The binder, a nanobody, covers a mostly helical surface and a neighbouring strand on a type II toxin-antitoxin system RelE/ParE family toxin from an unclassified Flavobacterium. This surface mixes aliphatic and aromatic side chains with charged ones.

Target sequence: MKIKFSKIAQLEYEEIIYYLYDNFGKEKATKFSDLLKQNLKQVKQFPESFSFFQNTDKRKFMVNPYITVIYYVNKDLECVEILNFWFNRSNPEVLLQHL

Starting design: QVQLQESGGGLVQAGGSLRLSCAASGRTSSIDNMGWFRQAPGKEREFVAAIDRTRIVTNYADSVKGRFTISRDNAKNTVYLQMNSLKPEDTAVYYCAAAREIGDDSDYQYWGQGTQVTVSS

Co-folded model of the target and the binder:
Amino acid sequence: MKIKFSKIAQLEYEEIIYYLYDNFGKEKATKFSDLLKQNLKQVKQFPESFSFFQNTDKRKFMVNPYITVIYYVNKDLECVEILNFWFNRSNPEVLLQHL
Amino acid sequence: QVQLQESGGGLVQAGGSLRLSCAASGRTSSIDNMGWFRQAPGKEREFVAAIDRTRIVTNYADSVKGRFTISRDNAKNTVYLQMNSLKPEDTAVYYCAAAREIGDDSDYQYWGQGTQVTVSS
Repeated sequence: MKIKFSKIAQLEYEEIIYYLYDNFGKEKATKFSDLLKQNLKQVKQFPESFSFFQNTDKRKFMVNPYITVIYYVNKDLECVEILNFWFNRSNPEVLLQHL
Repeated sequence: QVQLQESGGGLVQAGGSLRLSCAASGRTSSIDNMGWFRQAPGKEREFVAAIDRTRIVTNYADSVKGRFTISRDNAKNTVYLQMNSLKPEDTAVYYCAAAREIGDDSDYQYWGQGTQVTVSS
């Protein structure tokens, strides 16, 4: 299957990269990108391997303990649609270090 | 729909430096990842370096880390490879490559014609 980012998801990804670079440096930003790419490789091969987001037809996976990706499997287009990035709010101080 | 043109190759002494450039033209707004690969005679093409649209995320092959630096000018749609402390084993044809989408496999869809780099001892 192909991976496609929604316009919002693309902007959220870039904002996360800029934020990580500005606050924690290039290594942290690159690590986040590498972890995301590992997850996307799994989703591309096994699109239905991750749990559903709440009671929706959307699925989710965590890139790290602080960032969750919401996606949709569009079987008609043979495409995994990356819809949003959002961060977990359980520990804001640790989250800022790991974003 | 995207054309890549490399420049900056040539002959250089071991320990020297070269800067490669790759200009992209055509439908460049869809390009996310740009990078460099190289192929020595009788060897498989190997990854050298890549940089994304943010210009922050970079990746390097272990063999060039610390010696080579990739950078990108999005306004000119051009990617650069600064090669320092060159060694004879860096001798190869260097290819520019580009990919359209974030995280869409390891396939680069666009390739340049290549530029020869020769490092003499």

Numbering runs sequentially along each chain and follows no antibody scheme. All structures and outcomes come from prediction, not measurement, and real binding may differ.

Initially, the binder's CDR2 loop lies against target helix residues including Ile17, Tyr18 and Tyr21, while CDR3 reaches target Phe5, Tyr13 and Lys44. Every substitution is in the binder, and each variant is built on and compared with the working design, the best so far.

## Variant 1: I56M

I56M replaces a CDR2 isoleucine that packs against target Ile17, Tyr18 and Tyr21. Taken alone, this variant is predicted to bind far less tightly than the starting design. No reliable pose emerges. Methionine is also hydrophobic, so the patch probably needs isoleucine's compact, branched shape.

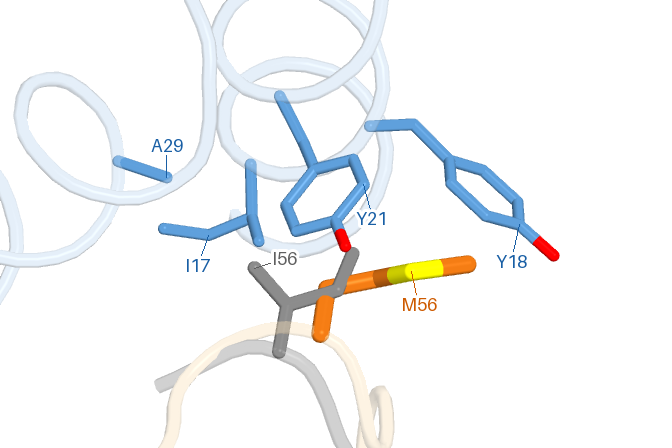
I56M beside target Ile17, Tyr18 and Tyr21, with the old side chain gray, the new one orange and target residues blue. Dashes in these pictures mark polar contacts in a single prediction; the text goes by what most predictions agree on, which may be fewer bonds.

## Variant 2: V57P and D105E

V57P changes a CDR2 valine resting on target Ile17, Thr30 and Ser33, and D105E a CDR3 aspartate with no stable contact. For this pair, predicted binding gets much worse. The binder cannot be placed confidently. Proline may distort CDR2, though its effect is not isolated.

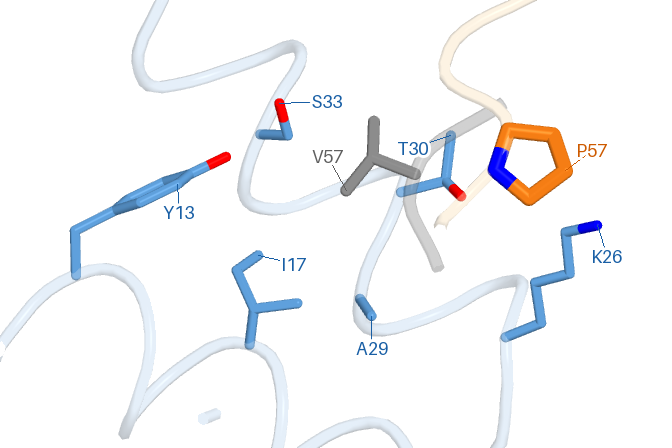
V57P, superimposed on the earlier pose, near target Ile17, Thr30 and Ser33.

## Variant 3: I56E and D105S

I56E alters the residue on target Ile17, Tyr18 and Tyr21, while D105S alters one without a steady partner. With both in place, modelled binding is far weaker than for the working design. The pose is uncertain; burying a carboxylate against a hydrophobic patch is a plausible cost.

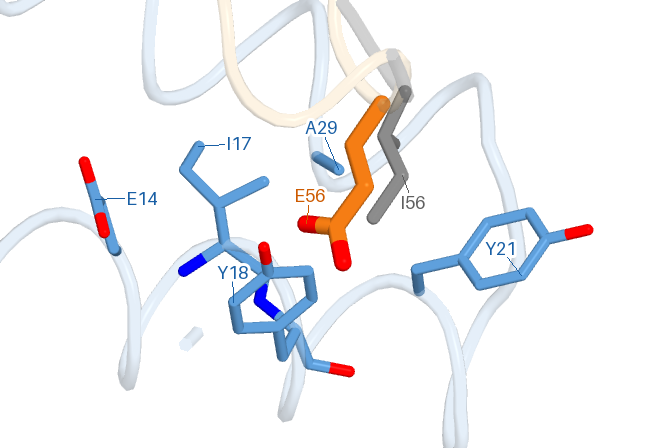
I56E, superimposed on the earlier pose, near target Ile17, Tyr18 and Tyr21.

## Variant 4: D52L

D52L replaces a CDR2 aspartate that only grazes target Tyr13. Predicted binding after this substitution is much worse than that of the working design. No dependable pose is found. So light a contact does not explain the loss, but the small polar residue may support the loop's shape.

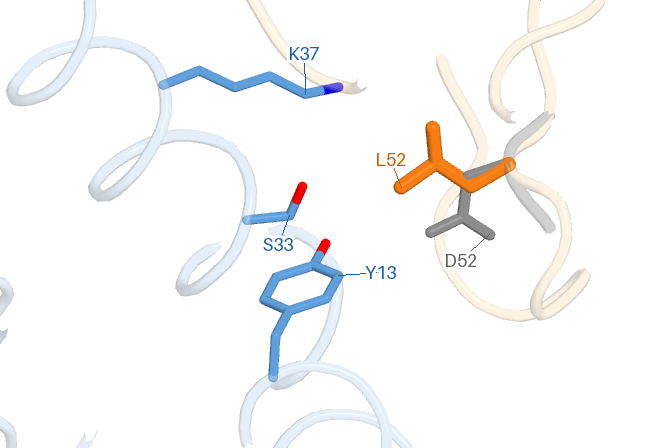
D52L, superimposed on the earlier pose, near target Tyr13, Ser33 and Lys37.

## Variant 5: V57I and R100Y

V57I enlarges the valine on target Ile17, Thr30 and Ser33, and R100Y replaces a CDR3 arginine with no consistent contact. This variant is expected to bind more tightly and becomes the working design.

Binder Ile57 packs against target Ile17, Ala29 and Ser33, while binder Tyr100 has no steady partner. Binder Arg53 gains a salt bridge to target Glu14, and binder Thr58 stops packing on target Lys26. Better filling of the helix surface and less positive charge near a lysine-rich target could both contribute.

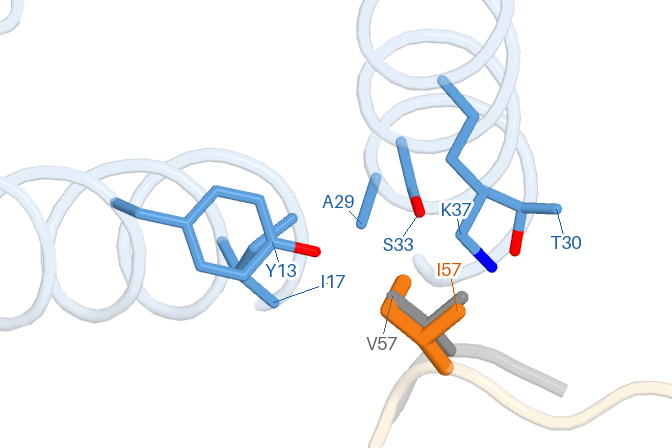
V57I near target Ile17, Ala29, Thr30 and Ser33.

## Variant 6: I56S and D104N

I56S shrinks the side chain on target Ile17, Tyr18 and Tyr21, and D104N neutralizes a CDR3 aspartate that now just brushes target Lys44. Here, computed binding gets much worse. There is no trustworthy pose. Lost hydrophobic cover is a likely cause, perhaps compounded by weaker attraction to the lysine.

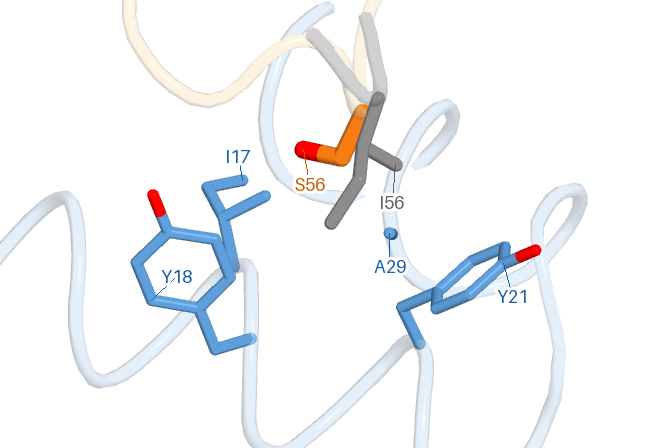
I56S, superimposed on the earlier pose, near target Ile17, Tyr18 and Tyr21.

## Variant 7: E101Y

E101Y replaces a CDR3 glutamate that hydrogen-bonds to the backbone of target Phe5. With E101Y in place, predicted binding is stronger, and the substitution is carried forward.

Binder Tyr101 packs against target Ile3, Phe5 and Leu40, while binder Ile102 leaves Phe5. Binder Asp52 gains a hydrogen bond to target Tyr13, and binder Arg53 packs on target Glu14. The ring probably suits this hydrophobic patch between strand and helix better than a carboxylate does.

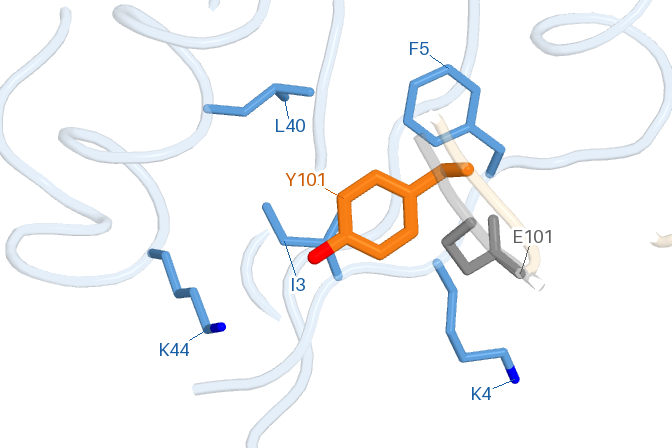
E101Y near target Ile3, Phe5 and Leu40.

## Variant 8: I56L and Y101R

I56L alters the contact with target Ile17, Tyr18 and Tyr21, and Y101R the contact with target Ile3, Phe5 and Leu40. Modelled binding after these substitutions is far worse than that of the working design.

Binder Leu56 keeps the same partners, but binder Arg101 only skims target Ile3, Lys4 and Phe5. Binder Ile102 shifts from target Lys37 to Phe5, binder Asp105 forms a salt bridge with that lysine, and binder Asp52 loses its hydrogen bond. Trading aromatic packing for a positive charge near lysines is probably costly, although leucine may also fit less well.

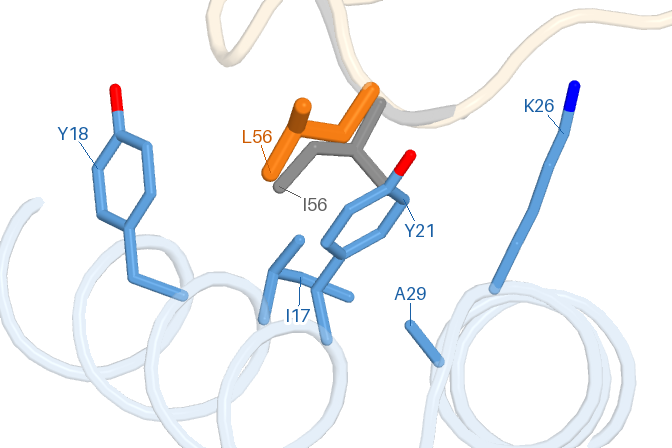
I56L near target Ile17, Tyr18 and Tyr21.

## Variant 9: I56P and Y101F

I56P puts proline in place of the isoleucine on target Ile17, Tyr18 and Tyr21, and Y101F removes the hydroxyl from the ring on target Ile3, Phe5 and Leu40. This variant is predicted to bind far less tightly. Its pose is unresolved. Proline is the more drastic change and the likelier cause, so phenylalanine remains hard to judge.

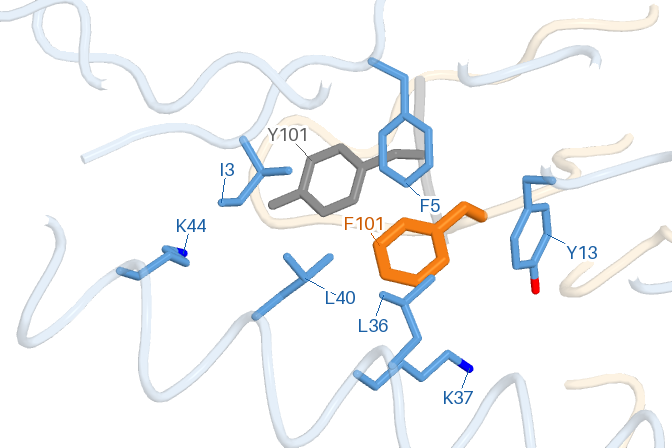
Y101F near target Ile3, Phe5 and Leu40.

## Variant 10: T54S and Y101L

T54S trims a CDR2 threonine packed against target Glu14, Ile17 and Tyr18, while Y101L replaces the ring on target Ile3, Phe5 and Leu40. For this pair, expected binding gets much worse. No clear pose results. Both side chains become smaller, which may leave gaps at both hydrophobic patches.

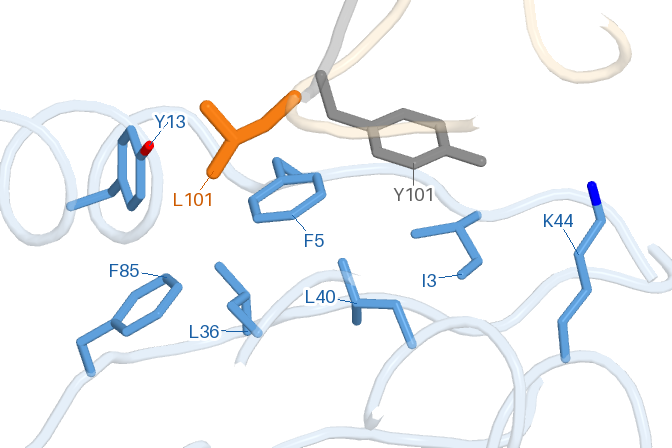
Y101L near target Ile3, Phe5 and Leu40.

## Variant 11: T54Y and I56F

T54Y and I56F replace two branched CDR2 residues that share target Ile17 and Tyr18. With these in place, predicted binding is far weaker than for the working design. The binder has no reliable placement, possibly because the rings are too bulky to fit against the helix.

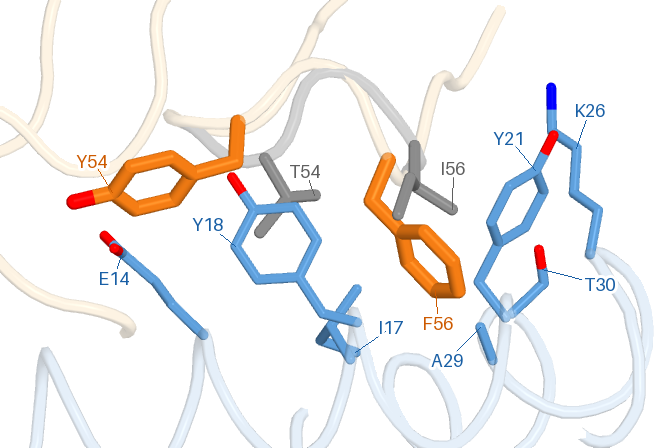
T54Y and I56F, superimposed on the earlier pose, near target Glu14, Ile17, Tyr18 and Tyr21.

## Variant 12: S30D and D52M

S30D changes a CDR1 serine in slight contact with target Gln10, and D52M the aspartate hydrogen-bonded to target Tyr13. Computed binding after these substitutions is much worse than that of the working design. The pose is again uncertain. Methionine cannot reproduce the aspartate's polar interactions, which fits the D52L result, though S30D may contribute.

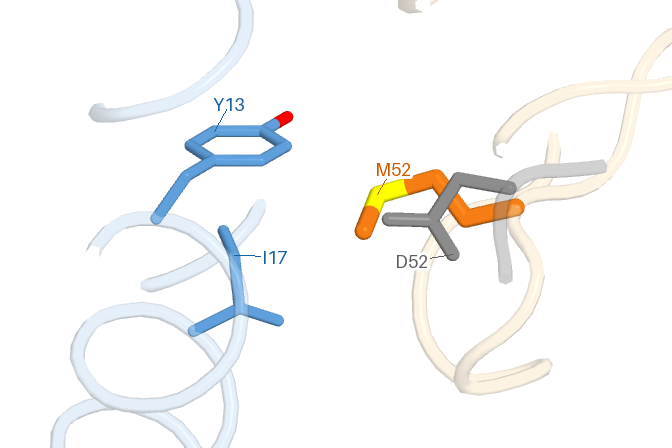
D52M near target Tyr13 and Ile17.

## Variant 13: I56E and I57S

I56E and I57S replace the isoleucines that meet at target Ile17 and extend toward target Tyr21 and Ser33, respectively. This variant is expected to bind far less tightly than the working design. No convincing pose remains, probably because polar side chains remove much of CDR2's hydrophobic contact.

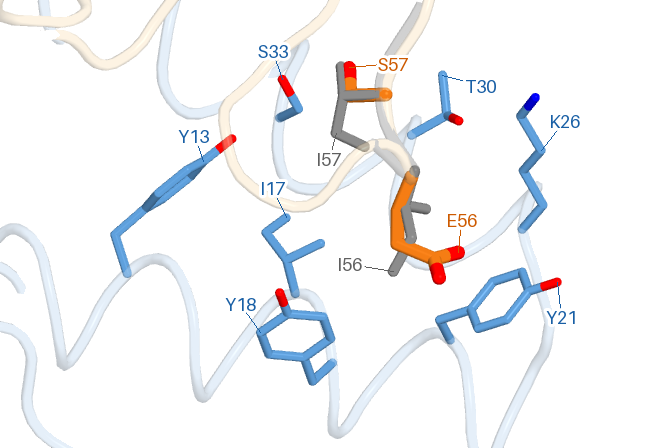
I56E and I57S, superimposed on the earlier pose, near target Ile17, Tyr18, Tyr21 and Ser33.

## Variant 14: I102V and G103V

In CDR3, I102V shortens a residue packed against target Tyr13 and Lys37, and G103V adds a side chain where glycine just reaches Lys37. Here, predicted binding gets better, and both substitutions are kept.

Binder Val102 only grazes target Lys37, but binder Val103 packs against target Leu40, Lys41 and Lys44. Binder Tyr101 adds contact with Lys37, and binder Asp104 regains its salt bridge to Lys44. Covering the leucine and the lysines' aliphatic stems may explain the gain, although neither substitution is tested alone.

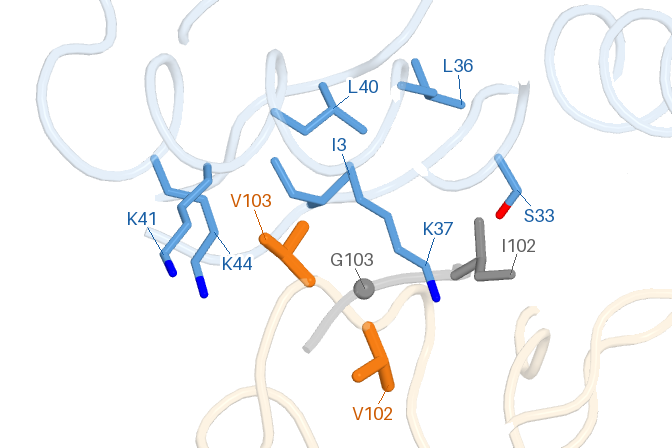
I102V and G103V near target Lys37, Leu40, Lys41 and Lys44.

## Variant 15: Q109E

Q109E adds a charge to a CDR3 residue in marginal contact with target Lys2. With Q109E in place, modelled binding is about the same, and the working design is unchanged. Binder Glu109 packs on that lysine and forms a salt bridge, but solvent exposure at the interface edge may make this worth little.

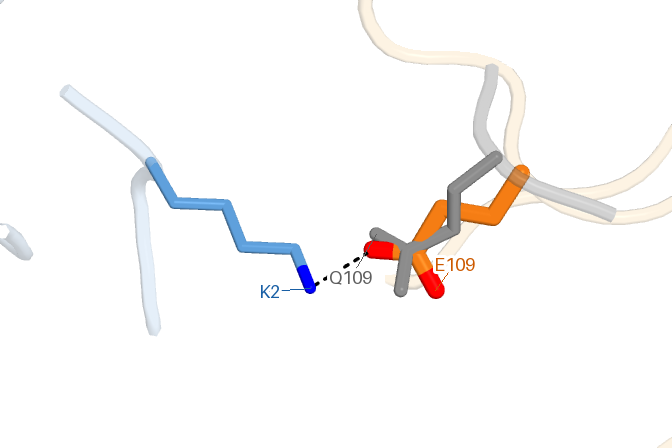
Q109E near target Lys2.

## Variant 16: T54V and T58W

T54V removes the hydroxyl from the residue on target Glu14, Ile17 and Tyr18, and T58W replaces a CDR2 threonine hydrogen-bonded to target Lys26. Predicted binding after this pair is far worse than that of the working design.

Binder Trp58 packs on target Lys26 without the hydrogen bond. Binder Val54 and Ile57 both lose target Ile17, and binder Asp32 loses a hydrogen bond to target Gln10. Either substitution could be displacing CDR2 from the helix.

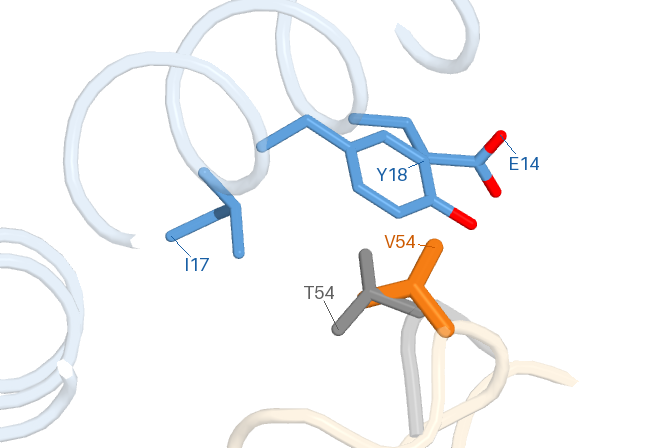
T54V near target Glu14, Ile17 and Tyr18.

## Variant 17: R53K and Y101G

R53K changes the CDR2 arginine salt-bridged to target Glu14, and Y101G removes the ring on target Ile3, Phe5, Lys37 and Leu40. This variant is predicted to bind less tightly than the working design.

Binder Lys53 packs on target Glu14 without a salt bridge, and binder Gly101 hardly reaches target Phe5. A new hydrogen bond from binder Asn59 to target Lys37 apparently cannot offset these losses.

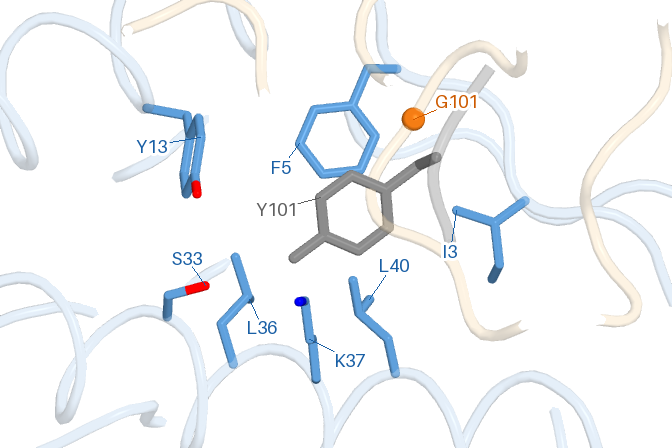
Y101G near target Ile3, Phe5, Lys37 and Leu40.

## Variant 18: D32N and R55G

D32N neutralizes a CDR1 aspartate that hydrogen-bonds to target Gln10 and lies near the like-charged target Glu14. R55G removes a CDR2 side chain with no lasting contact. For this pair, computed binding gets better, and the variant becomes the working design.

Binder Asn32 keeps the hydrogen bond and, like binder Arg53, now packs on target Gln10. Binder Gly55 has no steady partner, and binder Tyr101 loses target Lys37. Relief of charge repulsion is a plausible reason, though glycine may also ease the CDR2 turn.

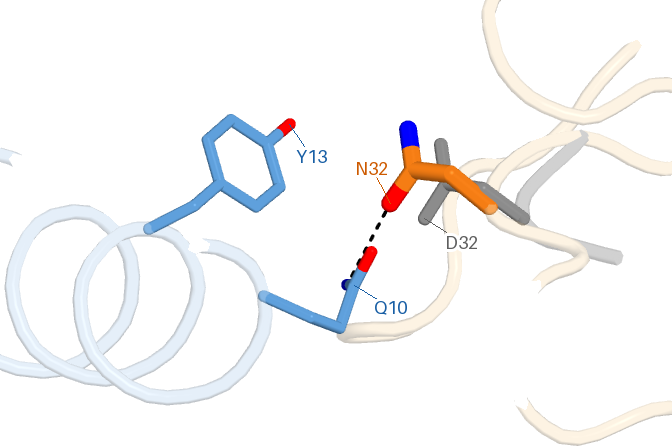
D32N near target Gln10 and Tyr13.

## Variant 19: Y100A

Y100A truncates a CDR3 tyrosine that now lies against target Lys2 and Lys4. With Y100A in place, predicted binding is about the same, and the tyrosine is retained. Binder Ala100 makes only faint contact with target Ile3, suggesting that the ring's packing on these lysines adds little.

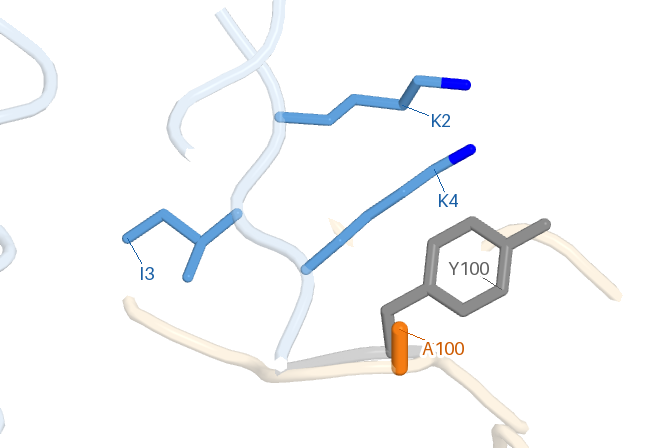
Y100A near target Lys2, Ile3 and Lys4.

## Final design and target preferences

The best design is variant 18, which carries D32N, R55G, V57I, R100Y, E101Y, I102V and G103V. It has a confidently modelled interface and is predicted to bind far better than the starting design.

Final design: QVQLQESGGGLVQAGGSLRLSCAASGRTSSINNMGWFRQAPGKEREFVAAIDRTGIITNYADSVKGRFTISRDNAKNTVYLQMNSLKPEDTAVYYCAAAYYVVDDSDYQYWGQGTQVTVSS

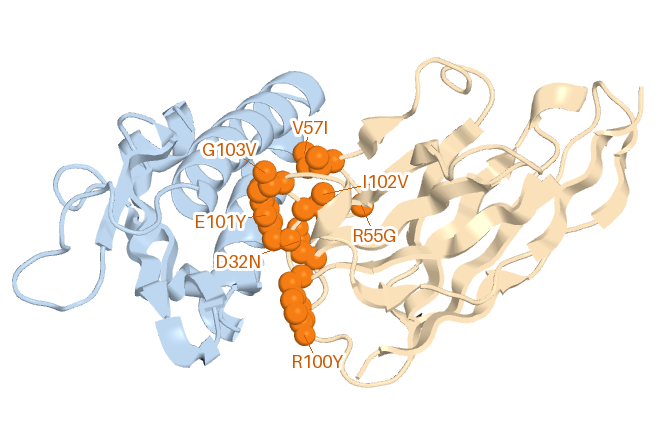
The final complex, with the target pale blue, the binder pale orange and side chains that differ from the start as orange spheres.

The predictions favor covering two hydrophobic patches. Around target Ile17, Tyr18 and Tyr21, they favor compact, β-branched side chains: binder Thr54, Ile56 and Ile57. Every variant that changes Ile56 fares far worse, although only methionine is tested alone. Around target Ile3, Phe5 and Leu40, they favor tyrosine at binder position 101, with valine at 103 extending the contact along the helix.

The favored polar pairings are binder Asn32 with target Gln10, binder Asp52 with target Tyr13, binder Arg53 with target Glu14, binder Thr58 with target Lys26, and binder Asp104 and Asp107 with target Lys44. Binder positions 100 and 109 appear more tolerant.

The predictions argue against proline, bulky rings or added polarity at CDR2's packing positions, hydrophobic residues at binder position 52, and charged or smaller side chains at 101. An acidic residue near target Glu14 is probably also best avoided.